Substitutions in a nanobody against a chagasin domain protein

The target is the proteinase inhibitor I42 chagasin domain-containing protein from Erwiniaceae.

Target sequence: MNVIKTGLSLLLMAVIPPSFAAEKTKLPAQATAKVNAQFEVKLPSNPTTGYNWIVRQLPEQVALTGMDYAQSPDCKAGMVGCGGTTTLRFKALKAGTGKLIVQYARPWDALTNEAATINIHVAE

Starting nanobody (numbered sequentially along the chain, as is the target): EVQLQASGGGLVQPGGSLRLSCAASGITVGSYMMSWYRQAPGKQREVVATIVPGGSTDYQDSVEGRFTISRDMAKNTVYLQMNSLKPEDTAVYFCNAKKFGPSFDDYWGQGTQVTVSS

Every structure and binding effect described here is a computational prediction, not a measurement.

1. D58Y/Y107V versus the starting design, our first reference: the predicted binding advantage goes to the reference. In the reference, binder D58 in CDR2 rests against target M79 and hydrogen-bonds to the backbone of target V80, while binder Y107 in CDR3 lies on target A22 and K24. The variant cannot be placed on the target with confidence, so its contacts are unknown. Either substitution could be responsible, and neither is kept.

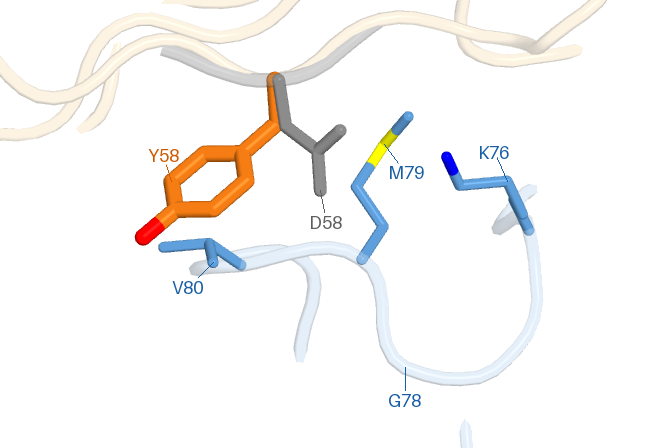
D58Y near target M79 and V80, with the variant laid onto the earlier pose, the old side chain in gray, the new one in orange and target residues in blue. Throughout, dashed lines are the polar contacts of just the one model drawn; the text goes by what most predictions agree on, which may be fewer bonds.

2. Grafting Y107W onto the reference leaves its predicted grip on the target about the same. The larger ring keeps target A22 and K24 and adds E23. Elsewhere the binder gains polar contacts with target F20, T25 and K76, but loses a salt bridge and a backbone hydrogen bond to D74, along with the bond to V80. These gains and losses may cancel. Y107 stays.

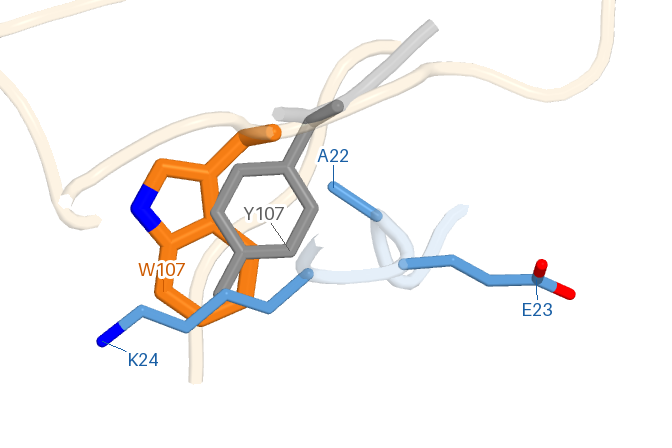
Y107W with target A22, E23 and K24.

3. If the binder undergoes D58E, its complex with the target is predicted to form far more readily. Aspartate touches target M79 and bonds to the backbone of V80. Glutamate keeps both contacts, also packs against V80, and bonds to the backbone of G81. The charge is unchanged, so the likely explanation is reach: an extra methylene lets the carboxylate settle better against this loop. This variant becomes the reference.

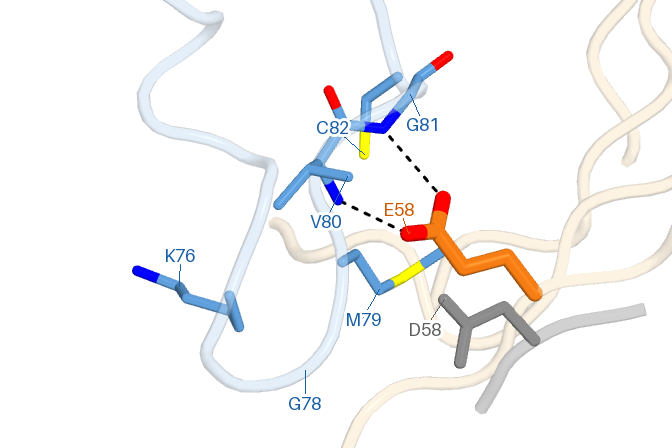
D58E with the target loop around M79, V80 and G81.

4. Carrying F100E, the binder is predicted to be weaker than the reference. In CDR3, the phenylalanine ring lies against target P44, S45, N46 and Y104. Glutamate instead touches target T49 and Y51 and hydrogen-bonds to Y104. The pose shifts, and the binder loses packing at target D74, K76 and C82 while gaining some at F20, A22 and G81. In this background, the new contacts apparently do not make up for the old. The substitution is set aside.

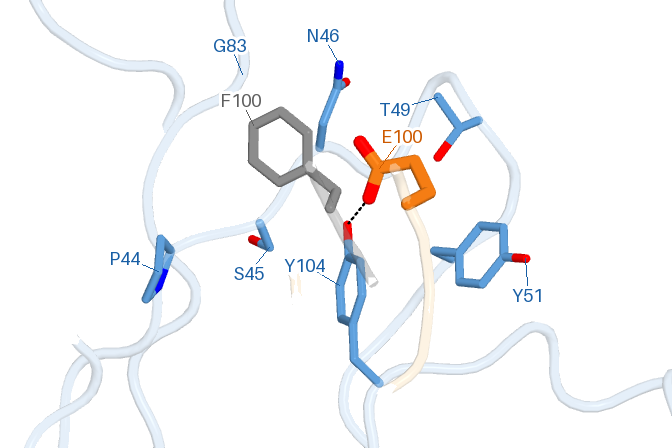
F100E among target P44, S45, N46, T49, Y51 and Y104.

5. The V52T/K99S/F100E/D106E variant is predicted to bind more tightly than the reference. Binder positions 52 in CDR2 and 99 in CDR3 make no steady target contact before or after, and E100 exchanges the ring's contacts for one with target T49. The clearest gain is in CDR3, where D106 only grazes the target but E106 packs against target T25 and hydrogen-bonds to it, including backbone to backbone. Binder L4 also pairs with the backbone of target F20. Since F100E alone is unfavorable, its companions evidently offset or alter its effect, though none is tested separately. All four enter the reference.

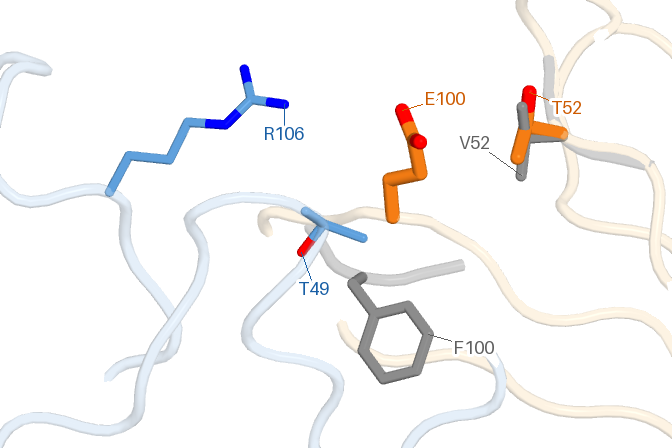
F100E and V52T, with the old binder laid onto the new pose and target T49 and R106 drawn.

6. P102V/F104L versus the reference: a large predicted binding advantage to the reference. Both positions are in CDR3. Residue 102 only brushes target Y51, Y104 and E114, whether proline or valine. Binder F104 packs against target P44 and Y104, whereas leucine keeps Y104 and trades P44 for L27 and W53. The loss of a flat ring, of proline's constraint on the loop, or of both may explain the result. The pair is discarded.

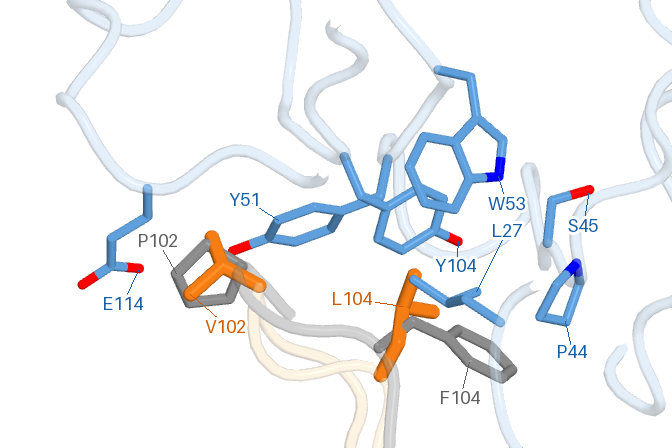
F104L and P102V with target L27, P44, Y51, W53, Y104 and E114.

7. Grafting E58T/E100F/P102V/D105E onto the reference greatly loosens its predicted grip. The shorter T58 still touches target V80 but loses M79 and both hydrogen bonds to the loop backbone. In CDR3, the restored F100 touches only target T49, without recovering its earlier contacts, and V102 remains peripheral. E105 loses the salt bridge that D105 makes with target K24. Given variant 3, position 58 is a reasonable suspect, but four simultaneous changes leave the cause open. None is kept.

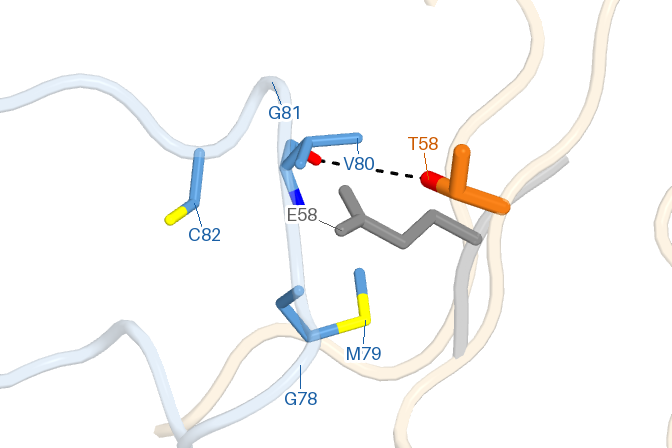
E58T with target M79, V80 and G81.

8. If the binder undergoes D105P, its complex is predicted to form far less readily. Proline removes the charge that pairs with target K24, and no reliable pose emerges for the variant. Proline also restricts the backbone and has no amide hydrogen, so it may distort CDR3 between two contact residues, binder F104 and E106. We therefore cannot assume that the lost salt bridge is the cause. The reference stands.

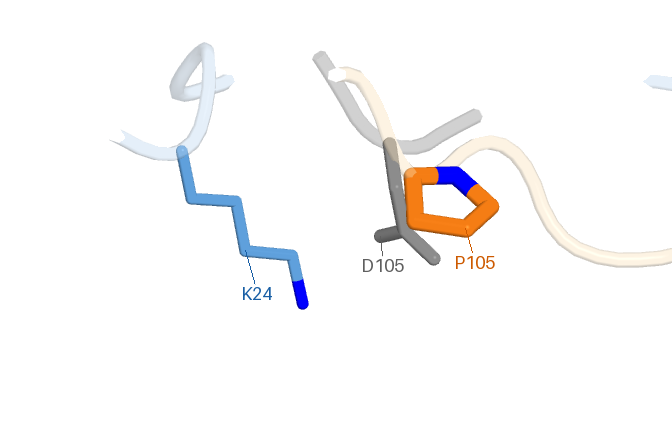
D105P with target K24.

9. Carrying E58R/P102N, the binder is expected to be much weaker than the reference. Arginine still lies against target M79 and V80 but makes neither backbone hydrogen bond, which fits a site that prefers an acceptor to a positively charged donor. N102 is as marginal a contact as proline. New bonds from binder Y37 and K98 to the backbone of target C82 do not rescue the variant. Because P102 is also replaced, the loss cannot be assigned to position 58 alone. Both substitutions are dropped.

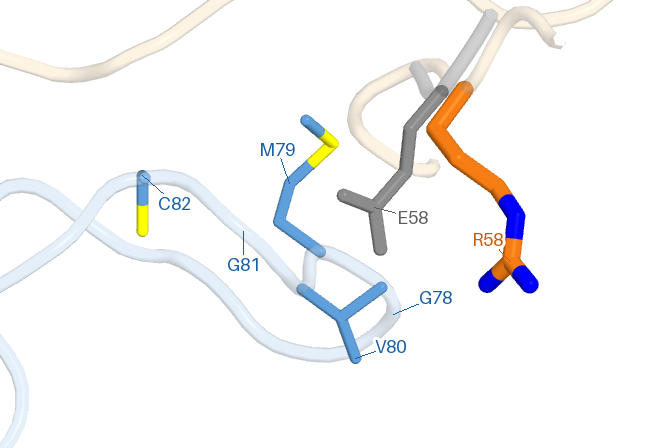
E58R with target M79, V80 and G81.

10. The F104L variant is predicted to bind less tightly than the reference. Leucine keeps target P44 and Y104 and adds L27 and W53, so touching more residues is no guarantee of a better fit. An aromatic ring may suit this patch of strand and loop residues better than a branched chain. Binder L4 also loses its contacts with target F20 and A22. The penalty is smaller than in variant 6, suggesting that P102V adds a cost there. F104 stays.

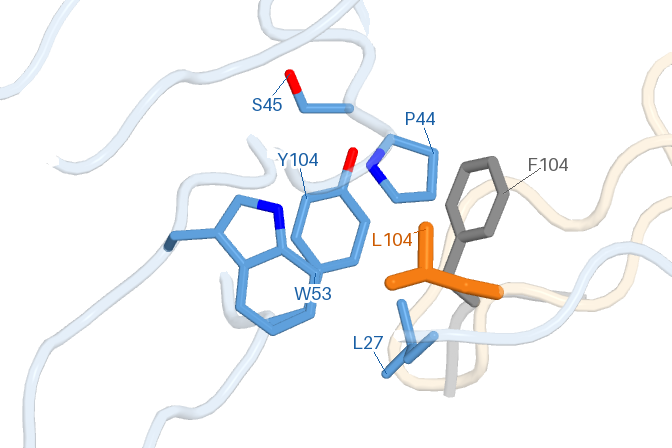
F104L among target L27, P44, W53 and Y104.

11. S103R/D105E versus the reference: the predicted binding advantage goes to the variant. In CDR3, S103 scarcely reaches target E114, whereas the long, positive arginine packs against it and forms a salt bridge. E105 again gives up the bridge to target K24, and binder framework residues Q44 and R45 gain contacts with target D74. The new ion pair is a plausible source of the gain, although it is not isolated. The K24 bridge is dispensable here, which points toward a backbone effect for proline in variant 8. Both substitutions are carried forward.

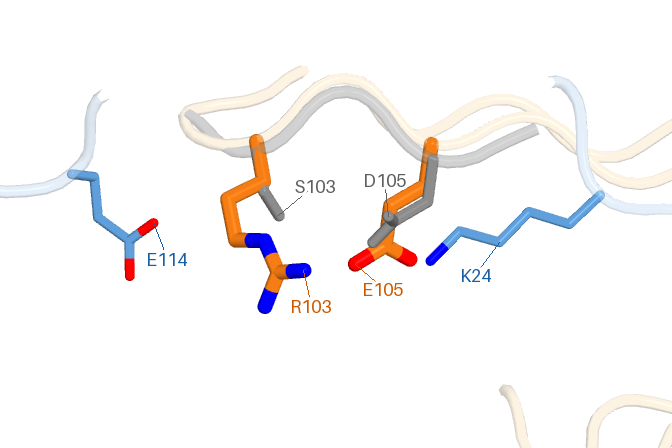
S103R and D105E with target E114 and K24.

12. Grafting M33F/K98G onto the reference improves its predicted grip. In CDR1, M33 makes only glancing contact, while phenylalanine packs against target T49, V80 and G81, spanning a helical residue and the loop that binder E58 holds. In CDR3, glycine gives up the hydrogen bond from K98 to the backbone of target C82. Binder Y37 and V47 gain packing on target C82 and C75, although E58 loses its bond to G81. Removing the lysine may make room for the ring, but the two effects are not separated. This variant becomes the reference.

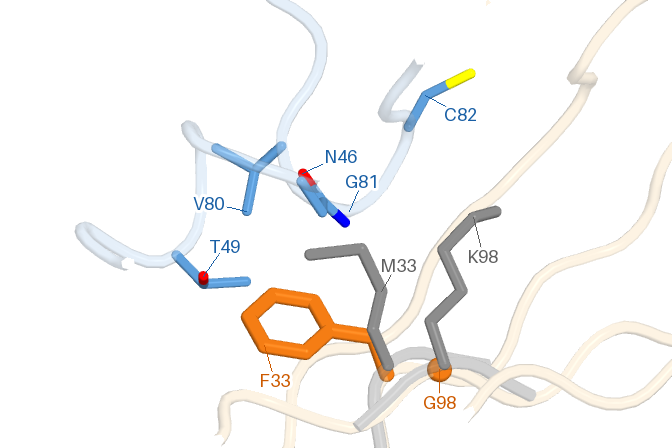
M33F and K98G with target T49, V80, G81 and C82.

13. If the binder undergoes T50N/E58I/G101S/Y107G, its complex is predicted to form far less readily. The model gives no trustworthy pose, so we can reason only from the old contacts. Isoleucine cannot replace the side-chain hydrogen bonding of E58 at target V80, and glycine removes the ring that lies on target A22 and K24. Binder T50 in CDR2 and G101 in CDR3 touch the target only lightly, though either could matter for local shape. None of the four is kept.

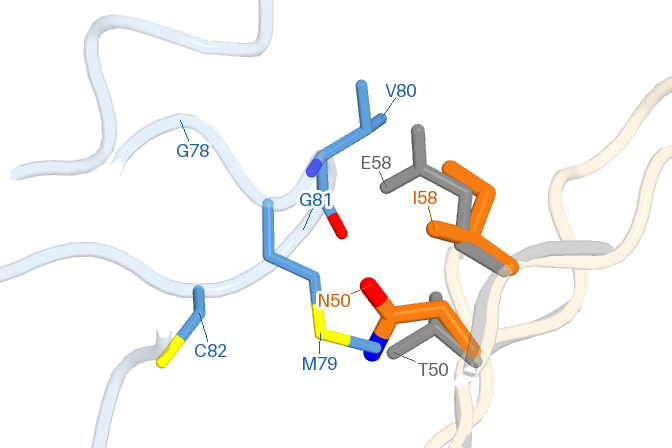
E58I and T50N near target M79 and V80, with the variant laid onto the earlier pose.

14. Carrying V29I, the binder is expected to bind much as the reference does. Neither side chain at this CDR1 position makes steady contact with the target, so an added methylene presumably has little to act on. V29 stays.

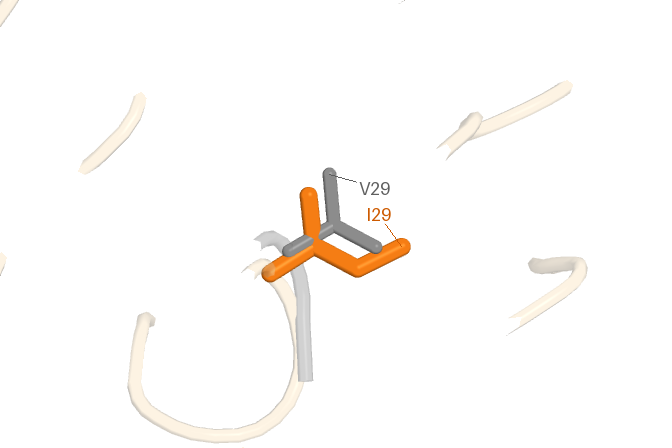
V29I, with no target residue close enough to draw.

15. The T28S/S31K variant is predicted to bind about as tightly as the reference. Both CDR1 positions lack steady target contacts before and after, which probably explains why even an added charge makes little difference. The reference is unchanged.

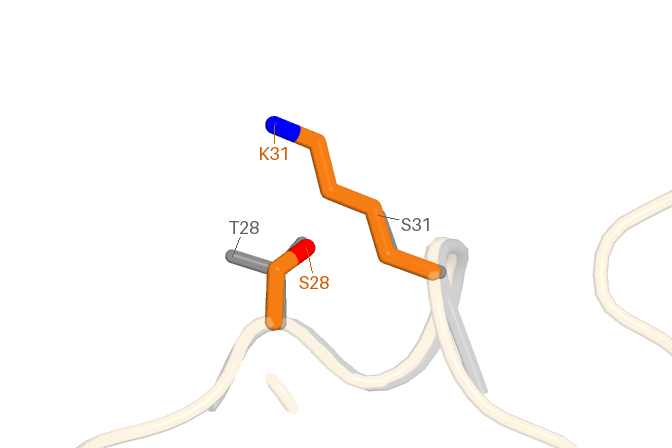
T28S and S31K, with no target residue close enough to draw.

The best design is variant 12, which carries M33F/V52T/D58E/K98G/K99S/F100E/S103R/D105E/D106E. It has a confidently modelled interface and is predicted to bind far better than the starting design.

Final sequence: EVQLQASGGGLVQPGGSLRLSCAASGITVGSYFMSWYRQAPGKQREVVATITPGGSTEYQDSVEGRFTISRDMAKNTVYLQMNSLKPEDTAVYFCNAGSEGPRFEEYWGQGTQVTVSS

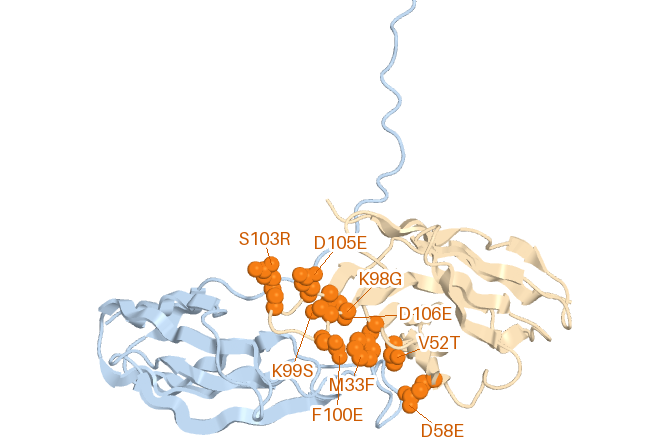
The whole final complex, with the target in pale blue, the binder in pale orange and the side chains that differ from the start as orange spheres.

The predictions favor a binder that holds three regions of this target. The first is the loop from P73 to C82. Here the best-supported choice is glutamate at binder 58, long enough to bond well to the target backbone at V80. Phenylalanine at binder 33, tested together with glycine at 98, packs alongside, while framework Y37, Q44, R45, V47 and D61 engage the rest of the loop, with salt bridges to target D74 and K76.

The second is the surface around target P44, W53 and Y104, which favors phenylalanine over leucine at binder 104. Nearby, the final model pairs binder R103 with target E114 and binder E100 with target R106, although both substitutions are favored only in combination with others. The third is the target's F20 to T25 stretch, held by backbone hydrogen bonds from binder V2, L4, E106 and W108, with tyrosine or tryptophan suited to position 107.

The predictions argue against proline at binder 105, leucine at 104 and F100E on its own. Every variant that puts a non-acidic residue at 58, replaces P102 or removes the ring at 107 also fares worse, though always with other substitutions present. The changes tried at binder 28, 29 and 31 offer no predicted gain.